Biochemist: How does the starting nanobody sit on methionine aminopeptidase from Saccharolobus solfataricus?

Target: MTEDELNKLLLAGKIAAKARDEVSLDVKASAKVLDICEEVESIIIENKAFPSFPCNISINSEAAHYSPTINDEKRIPEGAVVKLDLGAHIDGFISDTAITISLDSRYQRLLDASKTALEAAITNFKAGLSIGEIGRVIEKVIRAQGYKPIRNLGGHLIRRYELHAGVFIPNVYERGLGVIQSDSVYAIEPFATDGGGEVVEGKSITIYSLKNPNIKGLSSRENELIDFIYTRFNYLPFSERWLKEFSTNVDELRNNIKNLVKKGALRGYPILIEIKKGVVSQFEHTVIVKGDSIIVSTKSL

Starting nanobody: QVQLVESGGGVVQPGRSLRLSCAASGFTFSYYDMGWYRQAPGKQRELVAVISSSGGSTNYADSVKGRFTISRDNSKNTMYLQMNSLKPEDTAVYYCAAGRYYEWGLSYDYWGQGTQVTVSS

Co-folded model of the target and the binder:
């Protein structure tokens, strides 16, 4: 990891933390989810970075992978538990962070479970530590508060233009996952729930990424869309909201995206929902491992 | 060492049934979502069915809905695929896979070597 790469990671982290901390104050009953996520993305862009993925805003039993659609009218309900998940990049050097806000004080203990688990995981995080031991730390903290960790969802290794680079950071103890590497970037994201402790896919798909740009048999228009996506987002996730410059006909755009997913050019990411409809809390930081030390790039300023 | 071992494949006539099994070892089976995939000659590998880590949720490809049933027994570290009313179009190598959700989607960490299913008269 060069000094220039580290500086880009640190700056991307500061920008994501700024967007997270400023916009979380606007998470209120009746607020439009579209307005919240557009504000996140606008702050990132105004600070000369790009969103590393579409702003996620997940409510109650929704754990992850909802981003507002074009003209989305969804609003935050009274008493909601809201996960705001966002990230920034500079030249593909990524930050990823999330916060949970509860509009119902009865869920404060649930929030504390995932937040304290994140703090404990970071305190123990170092090169050479078994990755499964991070899962043990997270699991112990969450279960001690009377909640369940989500066992089939977790954090991940990050690389340049790769939000998910193949290494899983679990929320439960597990052997055989290898060790934390120096000169590496990880997202650590404990999920706690009062439900069953697993997620399943819902039906809504609002987030996509490029999978294979070289699929044969695409129309000229479909190839133009693939080129637009690659040029603007590389392999990072994107929202239909970011494709308006390509096409103003929303129905045509959605049909093109659907066809490209069916043909294998794009991947879709369905919303993830707690299996028993339990309420979910998430807190997340990006951690840079450098030598024998760690840096939390997304810590509050 | 992680292993996923499929069994129960074979040659059958159209309209008949087969039951596939996938035996898992070397990892905590109950933490993983499990899937069946298939690949016909000259075609891309395609999803057949997925079952959540607890077994509480299942999803099927449209081509097999109503004919195939995925299940799992976490006490035996085994996943199953009951395949009824088999058609020649179901002829493929069937693979089991185990995965979890990273932040950005289900990722299959482990794959079996596959079992052949042939449906012909």
């Amino acid at each position: 990891m060069t000094e220039d790469e580290l500086n880009k990671l640190l700056l991307a982290g500061k920008i994501a933390a700024k967007a997270r901390d400023e916009v979380s104050l606007d998470v209120k009953a009746s607020a439009k989810v579209l307005d919240i996520c557009e504000e996140v993305e606008s702050i990132i862009i105004e600070n000369k970075a790009f969103p590393s993925f579409p702003c996620n805003i997940s409510i109650n039993s929704e754990a992850a992978h909802y981003s507002p659609t074009i003209n989305d009218e969804k609003r935050i309900p009274e008493g909601a538990v809201v996960k705001l998940d966002l990230g920034a990049h500079i030249d593909g050097f990524i930050s990823d962070t999330a916060i949970t806000i509860s509009l119902d004080s009865r869920y404060q203990r649930l929030l504390d479970a995932s937040k304290t688990a994140l703090e404990a995981a970071i305190t123990n995080f170092k090169a050479g530590l078994s990755i499964g031991e991070i899962g043990r730390v997270i699991e112990k903290v969450i279960r001690a508060q009377g909640y369940k960790p989500i066992r089939n969802l977790g954090g991940h290794l990050i690389r340049r233009y790769e939000l998910h680079a193949g290494v899983f950071i679990p929320n439960v103890y597990e052997r055989g996952l290898g060790v934390i590497q120096s000169d590496s970037v990880y997202a650590i994201e404990p999920f706690a729930t009062d439900g069953g402790g697993e997620v399943v896919e819902g039906k809504s798909i609002t987030i996509y990424s490029l999978k294979n740009p070289n699929i044969k048999g695409l129309s000229s228009r479909e190839n133009e869309l693939i080129d637009f996506i690659y040029t603007r987002f590389n392999y990072l996730p994107f929202s239909e909201r970011w494709l308006k410059e390509f096409s103003t006909n929303v129905d045509e755009l959605r049909n093109n995206i659907k066809n490209l997913v069916k043909k294998g050019a794009l991947r879709g990411y369905p919303i993830l929902i707690e299996i028993k409809k339990g309420v979910v809390s998430q807190f997340e930081h990006t951690v840079i491992v450098k030598g024998d030390s760690i840096i939390v790039s997304t810590k509050s300023l | 060492q992680v292993q996923l071992v499929e069994s129960g494949g074979g040659v059958v006539q159209p309209g008949r049934s087969l039951r596939l099994s996938c035996a898992a070892s070397g990892f905590t089976f109950s933490y993983y979502d499990m899937g069946w995939y298939r690949q016909a000659p000259g075609k891309q590998r395609e999803l057949v069915a997925v079952i959540s880590s607890s077994g509480g949720s299942t999803n099927y490809a449209d081509s097999v809905k109503g004919r195939f049933t995925i299940s799992r027994d976490n006490s035996k570290n085994t996943m199953y695929l009951q395949m009824n009313s088999l058609k020649p179009e179901d002829t493929a190598v069937y693979y089991c896979a185990a995965g979890r959700y990273y932040e950005w989607g289900l990722s299959y960490d482990y794959w079996g070597q596959g079992t052949q299913v042939t449906v012909s008269s």

Structural biologist: Every structure and effect on binding here comes from computation, not experiment. Numbering is sequential along each chain. In the binder's CDR3, Arg100 pairs with target Glu174, Tyr101 hydrogen-bonds to the target backbone, and Tyr102 and Trp104 lie against aromatic and aliphatic side chains. CDR1 and CDR2 meet target Arg151 and Glu198.

Biochemist: What does p.Val50Arg do in CDR2?

Structural biologist: It is predicted to bind better and becomes the parent sequence. Valine has no lasting contact, whereas the long, positive arginine reaches target Glu201. That salt bridge probably explains the gain.

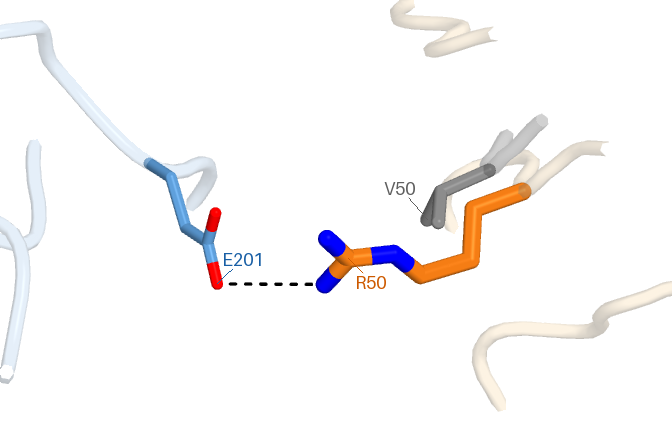
p.Val50Arg beside target Glu201, with the old side chain gray, the new orange and the target blue. Throughout, dashed lines are the polar contacts of just the one model drawn; the text counts only contacts that most of the models share.

Biochemist: And p.Arg50Ser/p.Ser52Thr, both in CDR2?

Structural biologist: This step ranks far lower. Binder Thr52 gains a hydrogen bond to target Glu198, but the salt bridge disappears, and binder Ser57 leaves target Val200.

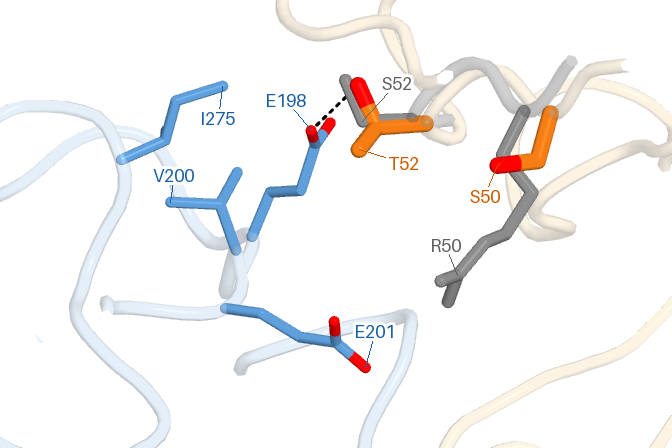
p.Arg50Ser/p.Ser52Thr with target Glu198, Val200 and Glu201.

Biochemist: What about p.Arg50Ser/p.Tyr102Phe?

Structural biologist: Predicted affinity is lower. Without its hydroxyl, the CDR3 ring keeps target His164 and Phe168 but trades Gly166 and Val167 for His156. The salt bridge goes too, so phenylalanine's own effect is unclear.

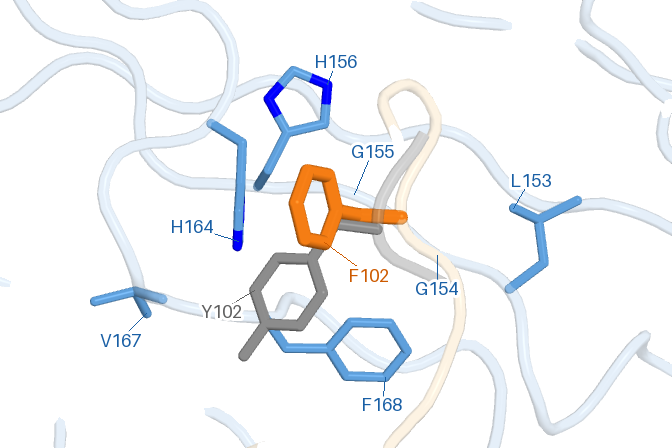
p.Tyr102Phe among target His156, His164 and Phe168.

Biochemist: And p.Arg50Ser/p.Tyr110His?

Structural biologist: The calculation disfavors it. CDR3 Tyr110 only grazes target Leu177, and histidine finds no stable partner, so losing the arginine is the likelier cause.

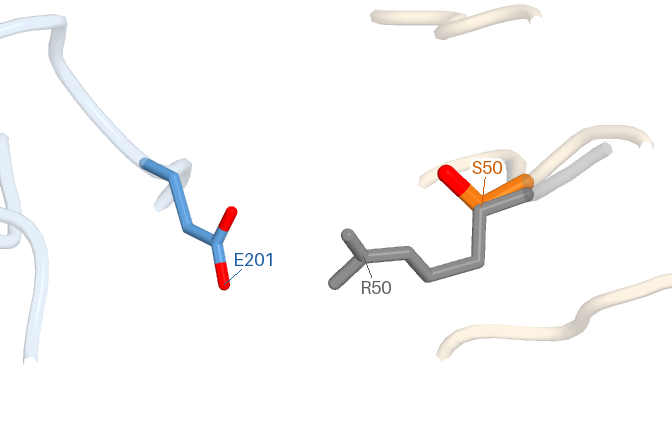
p.Arg50Ser beside target Glu201.

Biochemist: How does p.Tyr102His/p.Tyr108Trp fare in CDR3?

Structural biologist: It ranks lower. The smaller histidine retains target His164 and Phe168 but loses Gly166 and Val167, which may matter in this version of the loop. Neither residue at binder position 108 engages the target steadily.

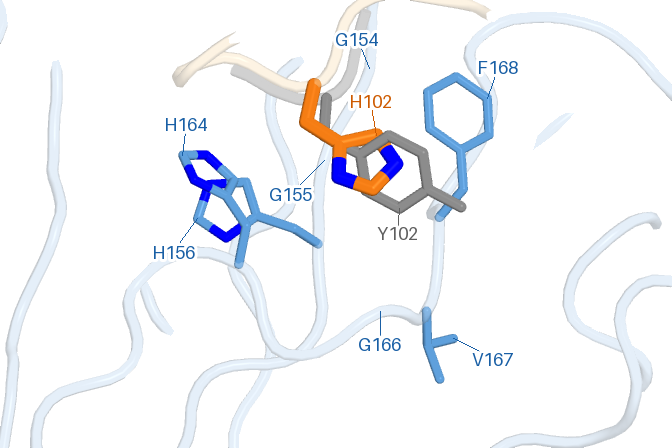
p.Tyr102His with target His164, Gly166, Val167 and Phe168.

Biochemist: What of p.Asp33Asn/p.Arg50Ser?

Structural biologist: Predicted affinity is probably lower. In CDR1, asparagine keeps the hydrogen bond to target Asn152 and removes a negative charge near target Glu198. Any relief seems too small to repay the lost salt bridge.

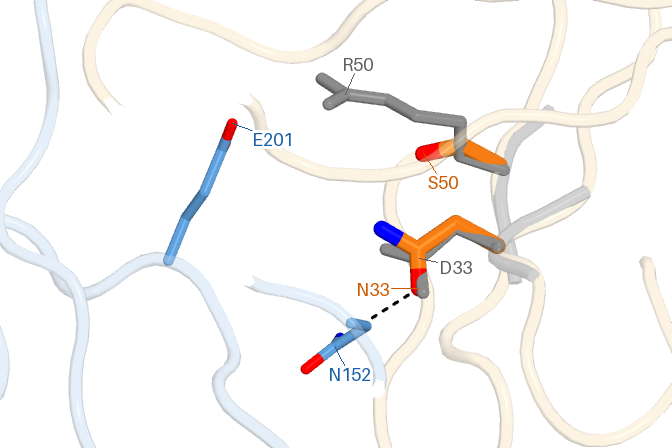
p.Asp33Asn/p.Arg50Ser with target Asn152 and Glu201.

Biochemist: And p.Tyr102Thr/p.Trp104Met?

Structural biologist: The pair is favored by the calculation and joins Arg50 in the parent sequence. Threonine lies against target His156, His164 and Phe168, its backbone bonding to His65. Methionine keeps tryptophan's contacts with target Leu163, Pro237 and Tyr269 and adds a backbone hydrogen bond to Arg267. Smaller side chains may help the loop settle, though neither mutation is isolated.

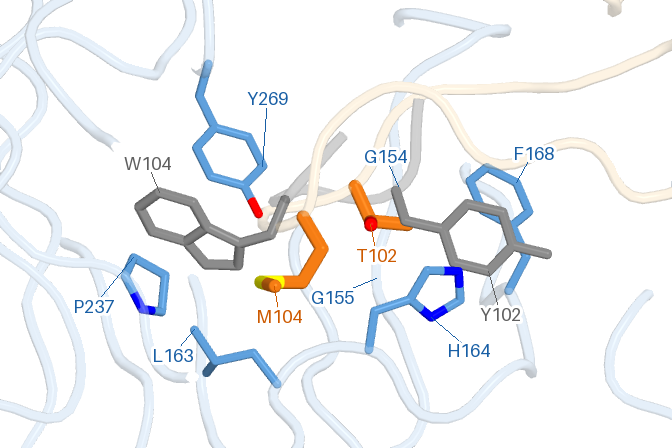
p.Tyr102Thr/p.Trp104Met among target Leu163, His164, Phe168 and Tyr269.

Biochemist: What happens with p.Ser53Gly/p.Gly105Asp?

Structural biologist: It is predicted to bind worse. CDR3 Asp105 forms a salt bridge with target Arg267, but CDR2 loses serine's hydrogen bonds to target Arg151 and Glu198. The nanobody shifts, and CDR1 loses bonds to target Arg151 and Asn152, perhaps outweighing the new charge pair.

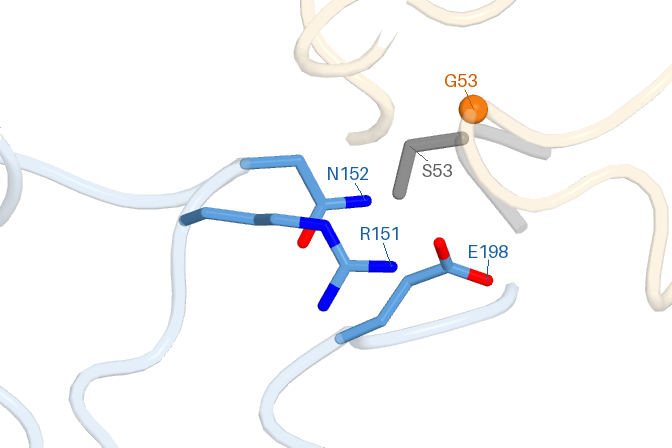
p.Ser53Gly near target Arg151, Asn152 and Glu198.

Biochemist: And p.Glu103Lys/p.Met104Phe in CDR3?

Structural biologist: That ranks lower. Binder Glu103 sits near the target's acidic Asp85, Asp96, Glu189 and Glu284, and lysine forms salt bridges with all but Glu189. Phenylalanine keeps much of methionine's packing but loses the backbone bond to target Arg267. These seemingly attractive contacts don't explain the result.

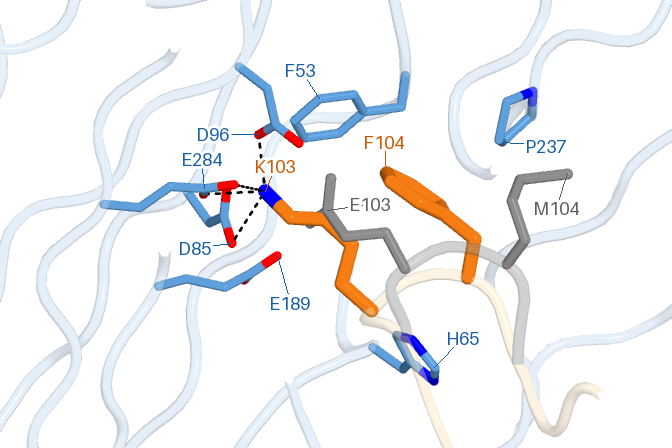
p.Glu103Lys/p.Met104Phe with target Phe53, Asp85, Asp96 and Glu284.

Biochemist: How about p.Arg50Thr/p.Thr102Tyr/p.Met104Trp?

Structural biologist: Predicted affinity is far lower. The restored aromatics regain broad packing, including target Val167 and Ile207, but threonine cannot replace arginine's bridge to target Glu201. This step essentially undoes both earlier gains.

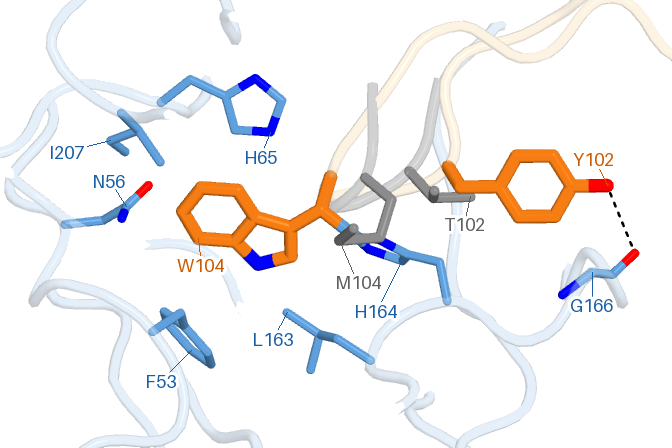
p.Thr102Tyr/p.Met104Trp among target Phe53, His164, Gly166 and Ile207.

Biochemist: And p.Thr102His/p.Glu103Gly?

Structural biologist: This ranks higher and becomes the parent sequence. Histidine rests against target Gly166 and Phe168, giving up His156 and His164. Glycine removes the carboxylate from the acidic pocket and bonds backbone to backbone with target Gly154. Relief of repulsion is plausible, although histidine's share cannot be separated.

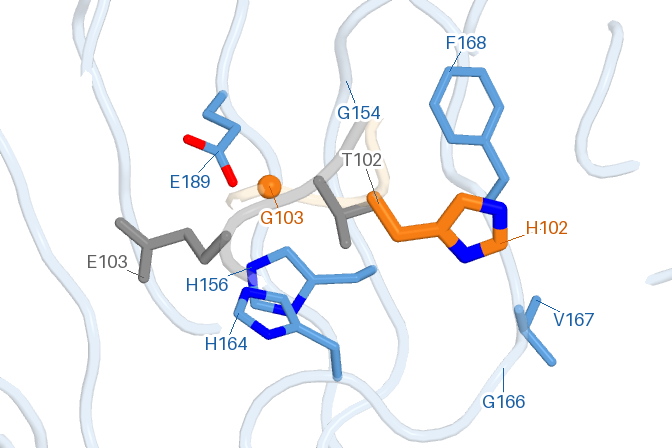
p.Thr102His/p.Glu103Gly with target Gly154, Gly166, Phe168 and Glu189.

Biochemist: What does p.Tyr32Asn/p.Arg100Met/p.His102Trp/p.Gly103Gln/p.Met104His do?

Structural biologist: It is strongly disfavored by the calculation. The nanobody cannot be placed reliably, so its new contacts are unknown. In the parent sequence, CDR1 Tyr32 and CDR3 Arg100 both hold target Glu174, and Met104 occupies a largely hydrophobic patch. Replacing them together may remove too much support.

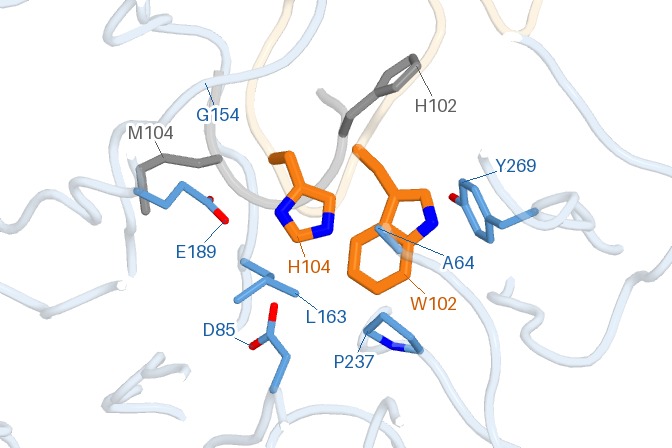
p.His102Trp/p.Met104His near target Asp85, Leu163 and Tyr269, with the old binder overlaid on the new pose.

Biochemist: And p.Ser30Asp/p.Tyr31His/p.Ser53Lys/p.Gly56Met/p.Gly103Phe, across all three loops?

Structural biologist: It is predicted to bind far worse, and its placement is too uncertain to interpret. Beforehand, binder Ser30, Tyr31 and Ser53 all contact target Arg151, and Gly103 bonds to target His65 and Gly154. Disturbing both regions could be costly, but no single mutation can be blamed.

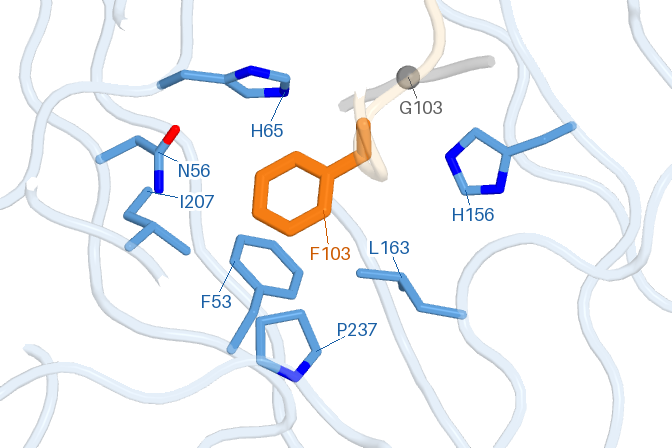
p.Gly103Phe with target Phe53, His65 and His156.

Biochemist: What about p.Ser53Gly/p.Ser57Tyr/p.Gly105Asp/p.Ser107Phe/p.Tyr108Trp?

Structural biologist: It ranks slightly higher and is carried forward. In CDR2, Gly53 keeps a backbone bond to target Glu198, and Tyr57 takes over serine's contact with target Val200. In CDR3, Asp105 pairs with target Arg267, Phe107 adds packing against target His164 and Gly166, and Trp108 has no lasting contact. These additions may just offset lost hydrogen bonds to target Arg151. Three of these mutations appear in disfavored steps, so context seems to matter.

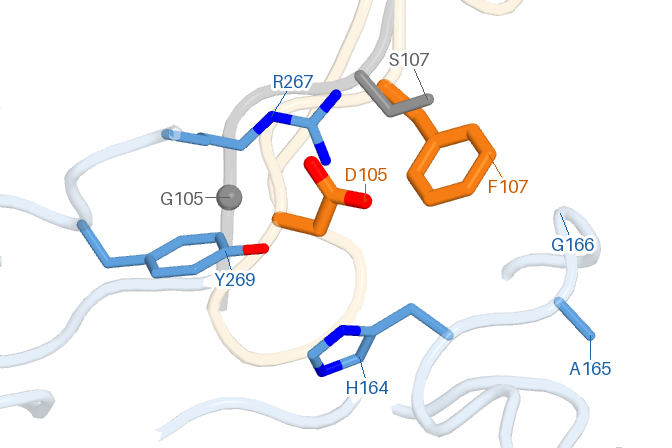
p.Gly105Asp/p.Ser107Phe with target His164, Gly166, Arg267 and Tyr269.

Biochemist: And p.Tyr57Ser/p.Met104Phe/p.Phe107Tyr?

Structural biologist: Predicted affinity is slightly lower. Binder Ser57 still meets target Val200, and Phe104 touches more of the target than methionine, adding Asn56, Leu163 and Ile207. Binder Tyr107 loses target His164, which might contribute, but the contacts give no clear cause.

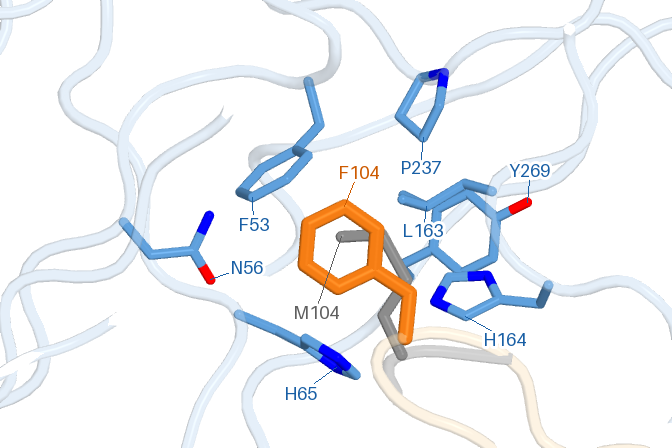
p.Met104Phe among target Phe53, Asn56, Leu163 and Tyr269.

Biochemist: Which design ranks highest overall?

Structural biologist: The one carrying p.Val50Arg/p.Ser53Gly/p.Ser57Tyr/p.Tyr102His/p.Glu103Gly/p.Trp104Met/p.Gly105Asp/p.Ser107Phe/p.Tyr108Trp. It is predicted to bind far better than the start, with a confidently modelled interface.

Final nanobody: QVQLVESGGGVVQPGRSLRLSCAASGFTFSYYDMGWYRQAPGKQRELVARISGSGGYTNYADSVKGRFTISRDNSKNTMYLQMNSLKPEDTAVYYCAAGRYHGMDLFWDYWGQGTQVTVSS

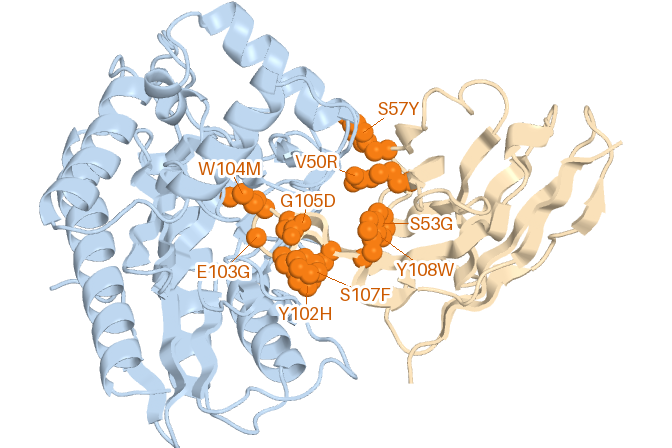
The final complex, with the target pale blue, the binder pale orange and side chains that differ from the start as orange spheres.

Biochemist: So what does this target want from a binder?

Structural biologist: The predictions most clearly favor arginine at binder position 50, facing target Glu201. Favored designs also retain binder Tyr32 and Arg100 at target Glu174, and binder Tyr101 along target Asn152 to Gly154, though none is varied alone.

In combination, they favor a compact CDR3 tip: histidine at 102, glycine at 103 by the acidic pocket, and flexible, hydrophobic methionine at 104. An acid at 105 facing target Arg267 and phenylalanine at 107 accompany a slight further gain. They disfavor the variants that lose Arg50, put lysine or another large residue in place of the parent's residue at 103, return an aromatic to 104, or replace several established contacts at once. Broader packing alone does not ensure higher predicted affinity.